Nanobody interface with an MmcQ/YjbR family protein

The binder covers a surface made mostly of loops, with a little helix and strand, where acidic side chains lie among nonpolar ones. That surface belongs to an MmcQ/YjbR family DNA-binding protein from a Chloroflexota bacterium. All structures and effects on binding described here are computed, not measured.

Target sequence: MPEFTHDPEMEPVLDNLMAGMPHVTKGKMFGYPGYKVNGKLAVGLFDVGLTAKVGAEKAQEVIGQPGVQAFEPMPGRVWKDWVHIVEDNLDDYAKHRALYEFAVQYVAENG

Starting nanobody: DVQLQASGGGSVQAGGSLRLSCVASQNISDIKFIGWYRQVPGSQRERVALITKRRIIIAGSVEGRFTISRDNAKNSIYLQMNNLKPEDSAVYYCRAVLNEVYWGQGTQVTVSS

The two are predicted to dock like this:
Amino acid sequence: MPEFTHDPEMEPVLDNLMAGMPHVTKGKMFGYPGYKVNGKLAVGLFDVGLTAKVGAEKAQEVIGQPGVQAFEPMPGRVWKDWVHIVEDNLDDYAKHRALYEFAVQYVAENG
Amino acid sequence: DVQLQASGGGSVQAGGSLRLSCVASQNISDIKFIGWYRQVPGSQRERVALITKRRIIIAGSVEGRFTISRDNAKNSIYLQMNNLKPEDSAVYYCRAVLNEVYWGQGTQVTVSS
């Protein structure tokens, strides 16, 4: 099982971003804060930023955009359905709202 | 608890350099996140540079000018600040994350034009 860490400063950032999202419930991703849809993780904290499950097709489309990286929780192990979002300024995480919304919808439809 | 002692601030002309030091009270190899933040009066603290278990992160505003390094034997991290600009003037704070977040006292950096 991968060992996940997160920076505590990101929890209020995530909570504010998800506060208006329908059908989400705050829970944990490997013991760290995250938001679930139908009991399945959609968006969570990881390292210095956030992860979002968007599916492999969407992930391939957005990886490489500013602030959006492949999600590699273990060296050499890319989780193809997920992206890792990292920004220098906490206010800039709101720029990726469409991805968080997409993740919630994706997980609601595909689990 | 982790205590953090920051030092190395001062006044310098634009284009100059300073090196900040932060000494931790315990092994920095056990610290999940350790690095530097800065704050101008009336503004929020902003992350400048960070060492995690996975990577080193430098804020885009200082990339190419600032570097962060560690010396595990001395339980210390350093911020080398080159080509300083007046907008780099701030109080710089060392921050560490283990089970909780710990802050050092600030050290003032003043860059005159």

Residues are numbered sequentially along each chain, not by an antibody scheme. Each candidate is made by editing the incumbent, the best binder so far.

Candidate 1 changes Phe33 to Arg in CDR1 and Ala59 to Asn in CDR2, and predicted binding is greatly impaired. Phe33 lies against target Thr5, His6, Asp7, Asp47 and Val48, while Ala59 grazes target Asp88. The variant cannot be placed reliably, so its contacts are unknown. Acidic neighbours may not be enough to make position 33 suit a positive charge.

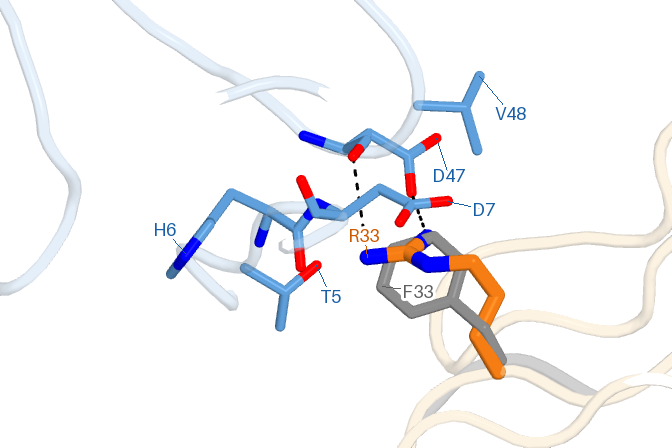
Phe33 to Arg beside target Asp7, Asp47 and Val48, with the old side chain gray, the new one orange and target residues blue. Dashes in these pictures mark polar contacts in a single prediction; a bond that most other predictions lack is treated as absent in the text.

Candidate 2, Leu50 to Ala in CDR2, is much weaker in predicted binding. Leu50 only brushes target Val48, yet trimming it leaves no dependable complex. So slight a contact does not explain the loss; the leucine may support neighbouring binder side chains.

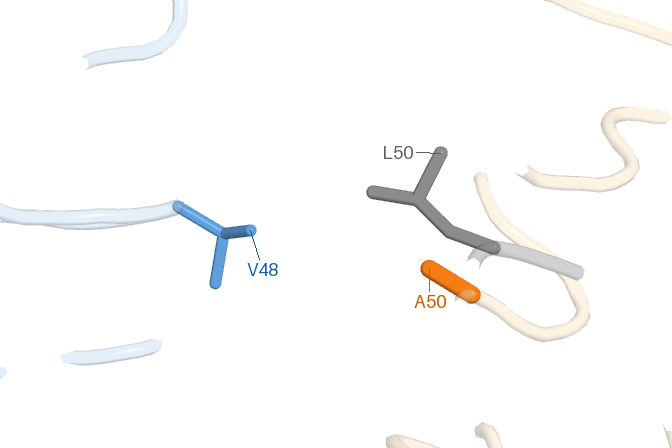
Leu50 to Ala beside target Val48.

Candidate 3, Phe33 to Trp with Val101 to Ile in CDR3, behaves in the model as a compromised binder. Val101 rests on target Pro8, and neither new side chain can be located with confidence. Tryptophan may be too bulky for the space Phe33 fills between target loops, though the edits are not separated.

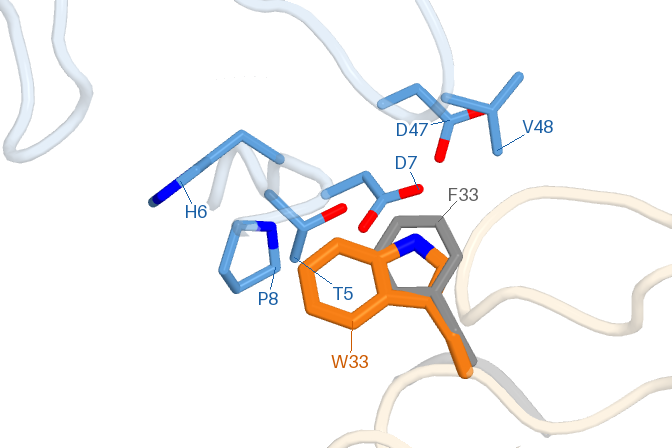
Phe33 to Trp among target His6, Asp7, Pro8, Asp47 and Val48.

In candidate 4, as a result of Leu50 to Ile, Arg55 to Tyr and Arg95 to Ser, much predicted affinity is lost. In the incumbent, Arg55 of CDR2 forms a salt bridge with target Asp47 and a hydrogen bond with target Gln69, and Arg95 of CDR3 pairs with target Asp7. The new arrangement is uncertain, but removing both charges plausibly weakens the match to this acidic surface.

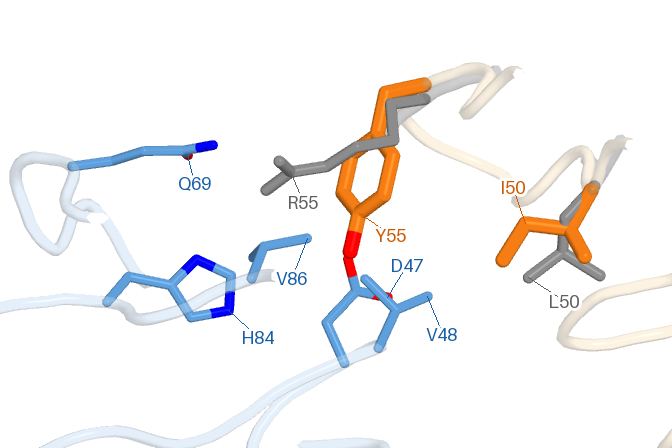
Arg55 to Tyr and Leu50 to Ile, overlaid on the earlier design's pose, near target Asp47, Val48 and Gln69.

Applied to the incumbent, candidate 5's Lys32 to Leu, Phe33 to Lys and Arg95 to Lys strongly disfavor modelled binding. Lys32 of CDR1 only skims target Thr5, so the likelier costs are losing the ring at 33 and altering the salt bridge to target Asp7. Lysine keeps arginine's charge but has less reach. No trustworthy complex is available to check this.

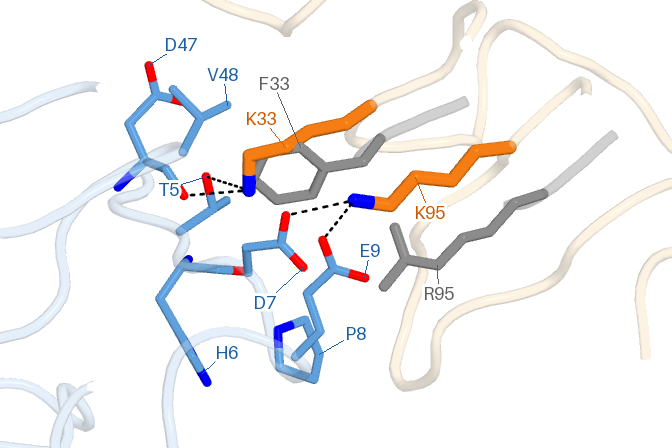
Phe33 to Lys and Arg95 to Lys near target Asp7, Glu9 and Asp47.

The model suggests that candidate 6, Thr52 to Tyr with Ile58 to Val, severely hinders recognition. Both CDR2 residues make only glancing contact beforehand, Thr52 with target Asp47 and Val48, and Ile58 with target Asp88. The variant's placement is unresolved, perhaps because a tyrosine ring does not fit where the small threonine sits.

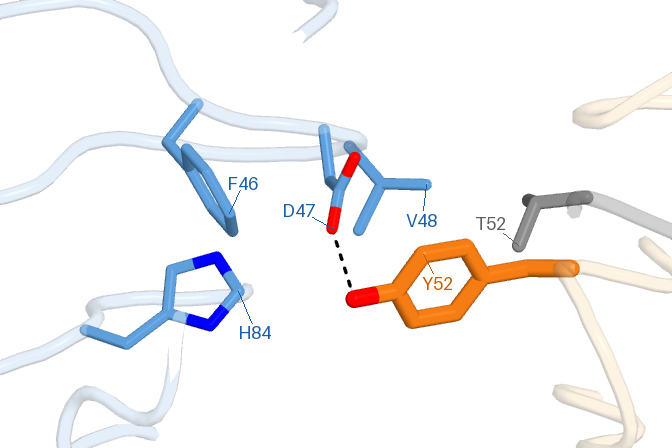
Thr52 to Tyr near target Phe46, Asp47, Val48 and His84.

Candidate 7 changes Phe33 to Lys and Ala59 to Tyr, and what follows is a predicted impairment. A charge again replaces the ring against target His6 and Asp7, and a bulky residue replaces the alanine near target Asp88. Either could be responsible, and the new contacts cannot be assigned.

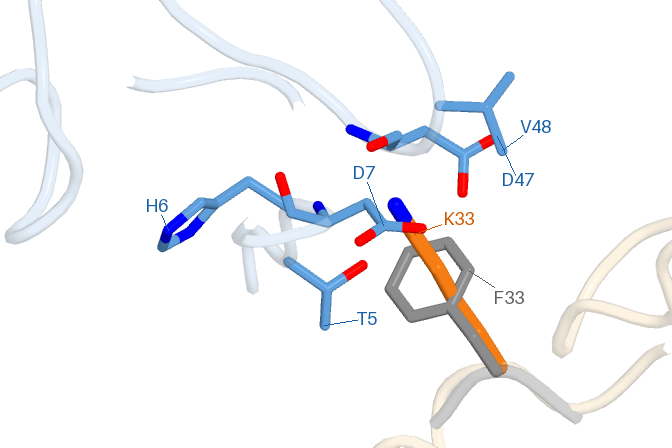
Phe33 to Lys, overlaid on the earlier design's pose, among target His6, Asp7, Asp47 and Val48.

Candidate 8, Arg54 to Trp with Arg95 to His, is impaired in predicted binding. Arg54 of CDR2 leans on target Phe46 and Pro73 and hydrogen-bonds to the backbone of target Glu72 and Pro73. No clear binding mode emerges for the variant. Histidine, short and mostly neutral, is probably a poor substitute in the salt bridge to target Asp7.

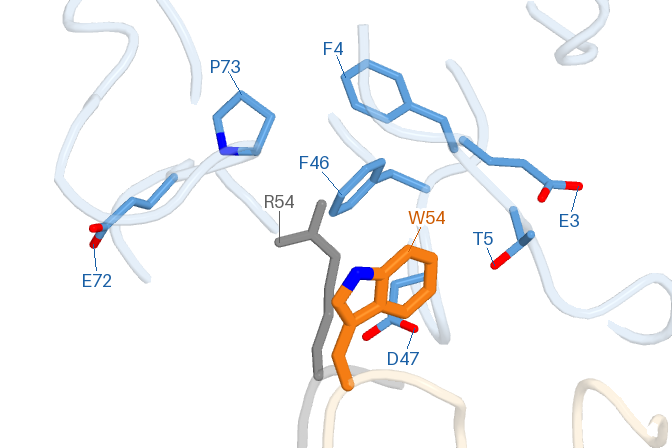
Arg54 to Trp near target Phe46, Asp47, Glu72 and Pro73.

Candidate 9, with Ile31 to Leu, Phe33 to Met and Lys53 to Arg, behaves in the model as a greatly improved binder. Position 31 in CDR1 has no lasting target contact before or after. Met33 keeps the packing against target His6, Asp7, Asp47 and Val48 but gives up Thr5. Arg53 in CDR2 gains a salt bridge to target Glu3, where lysine had no steady partner, and the unedited Thr52 now packs against and hydrogen-bonds to target Asp47. Flexible methionine may let the loops settle closer, though no edit can be credited alone. All three carry forward in the new incumbent.

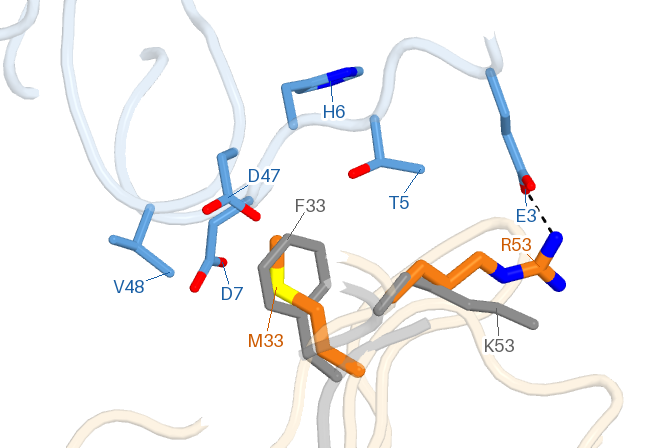
Phe33 to Met and Lys53 to Arg with target Glu3, His6, Asp7, Asp47 and Val48.

In candidate 10, as a result of Arg54 to Ile, predicted affinity is gained. The incumbent's Arg54 hydrogen-bonds to the backbone of target Glu3 and Pro73 and lies against target Phe46, Asp47 and Pro73. Isoleucine keeps only the Phe46 and Asp47 packing, and binder Met33 loses target Val48. A gain despite fewer contacts suggests that a compact nonpolar group suits the aromatic ring better than a long charged one. Ile54 is kept.

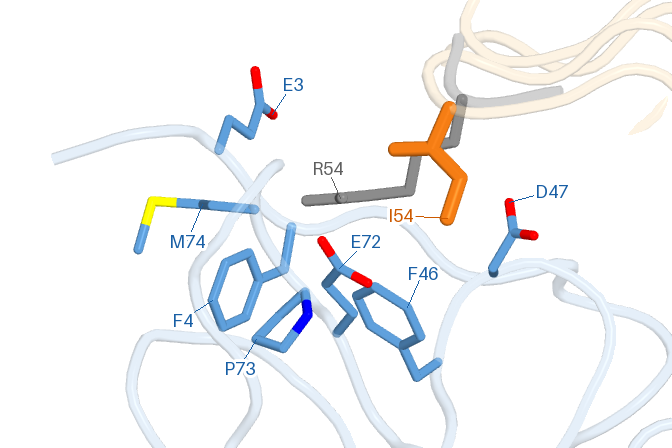
Arg54 to Ile near target Glu3, Phe46, Asp47 and Pro73.

Applied to the incumbent, candidate 11's Arg55 to Gly and Val101 to Ile favor modelled binding. Glycine gives up the bonds to target Asp47 and Gln69. The larger Ile101 reaches target Glu9 as well as Pro8, and binder framework residue Arg47 gains packing against target Val48. The benefit could come from the added packing or from a more pliable CDR2 backbone. Both edits join the incumbent.

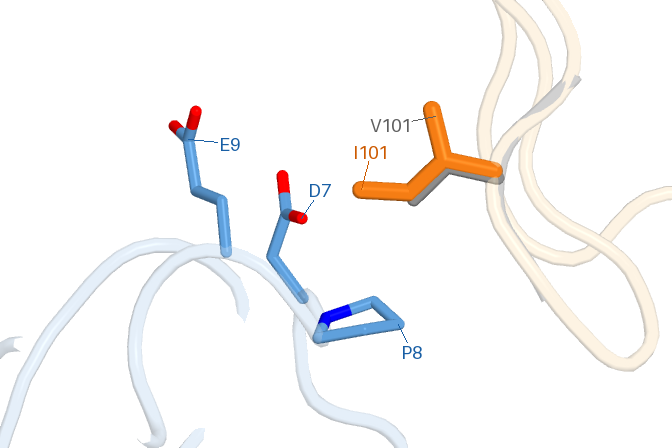
Val101 to Ile beside target Asp7, Pro8 and Glu9.

The model suggests that candidate 12, Arg53 to Tyr with Ile57 to Gly, severely hinders recognition. By now Arg53 only skims target Thr5, and tyrosine merely brushes target Glu3 and Thr5. Glycine removes the CDR2 side chain that covers target Val48. That lost hydrophobic contact seems the likelier cause, even though binder Met33 regains its own contact with this valine.

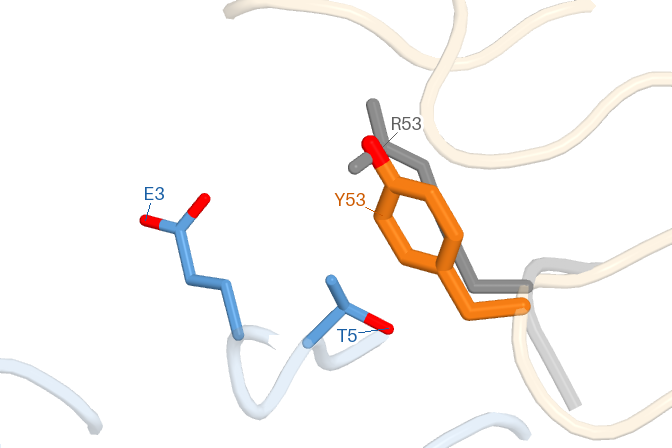
Arg53 to Tyr near target Glu3 and Thr5.

Candidate 13 changes Leu50 to Val, Ala59 to Tyr and Arg95 to Asn, and a large predicted impairment follows. Leu50 and Ala59 touch the target only lightly, whereas Arg95 now bridges to target Asp7 and Glu9, which neutral asparagine cannot do. The variant has no reliable placement, and crowding by tyrosine near target Asp88 may also contribute.

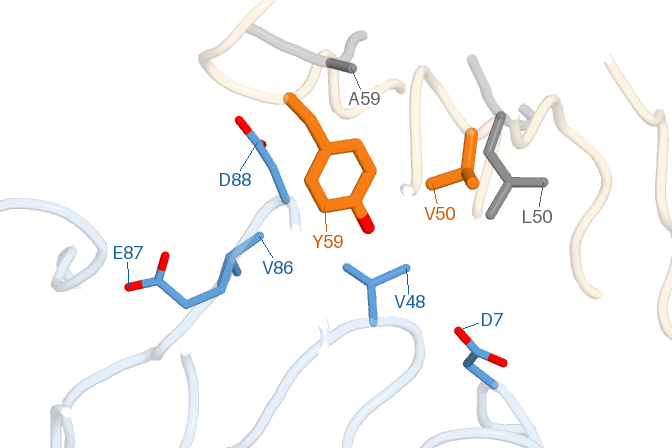
Ala59 to Tyr and Leu50 to Val near target Asp7, Val48 and Asp88.

Candidate 14, Leu50 to Tyr with Ile54 to Leu, is much weaker in predicted binding. Position 50 still grazes target Asp7 and Val48, and position 54 still meets target Phe46 and Asp47. Elsewhere, binder Met33 regains target Val48, but binder Arg47 loses its salt bridge to target Asp88. The larger tyrosine may disturb that framework contact indirectly.

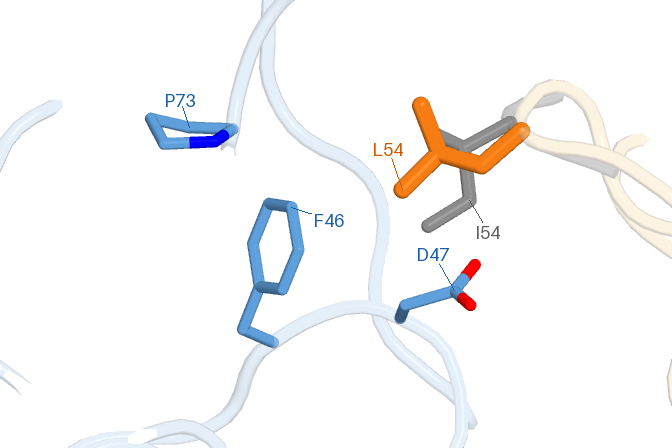
Ile54 to Leu beside target Phe46, Asp47 and Pro73.

Candidate 15, Leu50 to Val with Ala59 to Val, behaves in the model as about equal to the incumbent. Val50 loses the light touch on target Asp7 and Val48, while Val59 settles against target Asp88 and binder Met33 against target Val48. Small losses and gains may cancel. Neither edit is kept.

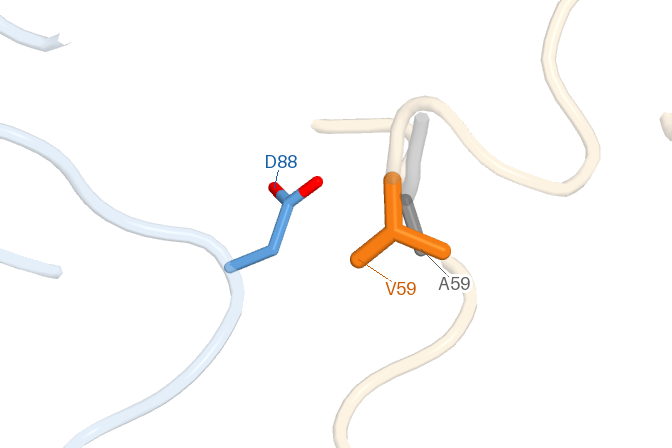
Ala59 to Val beside target Asp88.

In candidate 16, as a result of Thr52 to Asn, Ile54 to Leu and Ala59 to Ser, much predicted affinity is lost. Asn52 keeps the hydrogen bond to target Asp47 but not threonine's packing, while Leu54 and Ser59 retain their predecessors' contacts. Binder Met33 loses target His6, although it and Leu50 gain packing against target Val48. A looser fit around target Asp47 and His6 is one possible cause.

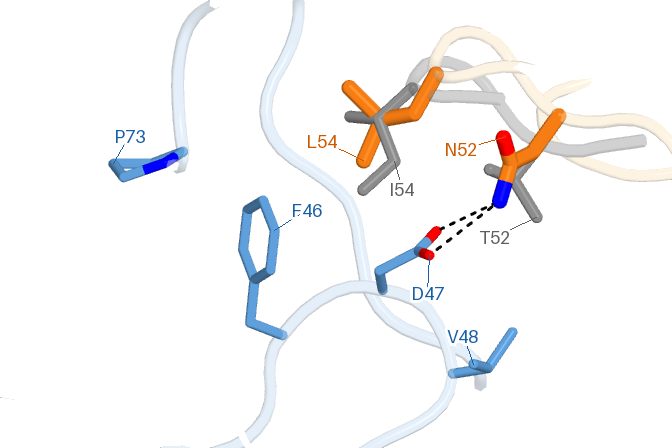
Ile54 to Leu and Thr52 to Asn near target Phe46, Asp47 and Val48.

Applied to the incumbent, candidate 17's Lys32 to Arg, Leu50 to Phe and Ile101 to Phe strongly disfavor modelled binding. Beforehand, Lys32 rests on target Thr5, Leu50 skims target Asp7 and Val48, and Ile101 covers target Pro8 and Glu9. Every replacement is larger, which suggests crowding, but the complex is too uncertain to show it.

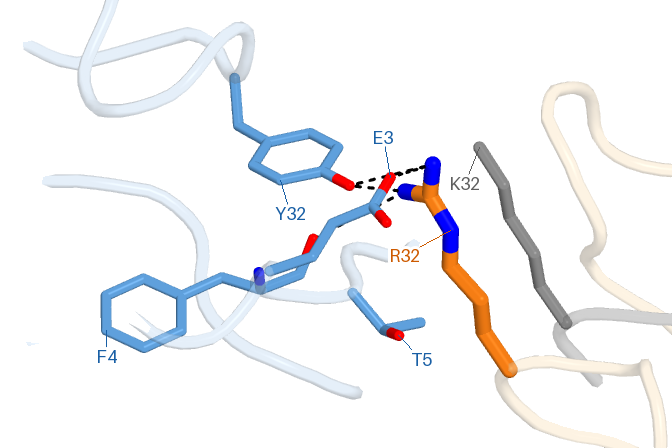
Binder Lys32 to Arg near target Glu3, Phe4, Thr5 and Tyr32.

The best design overall is candidate 11, which has a confidently modelled interface and is predicted to bind far better than the start. It carries Ile31 to Leu, Phe33 to Met, Lys53 to Arg, Arg54 to Ile, Arg55 to Gly and Val101 to Ile.

Final nanobody: DVQLQASGGGSVQAGGSLRLSCVASQNISDLKMIGWYRQVPGSQRERVALITRIGIIIAGSVEGRFTISRDNAKNSIYLQMNNLKPEDSAVYYCRAVLNEIYWGQGTQVTVSS

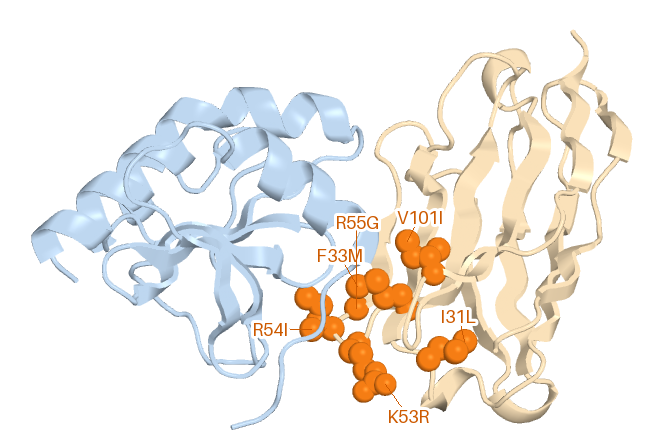
The final complex, with the target pale blue, the binder pale orange and side chains that differ from the start as orange spheres.

The predictions favor a binder that meets this target's acids at specific points. Binder Arg95 pairs with target Asp7 and Glu9, and binder Arg47 with target Asp88. Framework hydrogen bonds support these, from Tyr37 to target Glu9, from Arg47 to the backbone of target Glu87, and from the Gly60 backbone to target Asp88. Positive charge is dispensable at binder positions 54 and 55.

Around those pairs, the predictions favor close packing by moderately sized side chains: methionine at 33 against target His6, Asp7 and Asp47, and isoleucines at 54, 57 and 101 against target Phe46, Val48 and Pro8 respectively. Threonine at 52 offers target Asp47 both packing and a hydrogen bond, while binder Lys32 and Val97 cover target Thr5 and Pro8. Position 50 does well with leucine, and tolerates valine when 59 is also valine.

The clearest thing the predictions disfavor is alanine at 50. On the weaker evidence of combined edits, they also argue against replacing Arg95, stripping the side chain from 57, or placing a positive charge or tryptophan at 33, leucine at 54, or aromatic rings at 50, 52 or 59.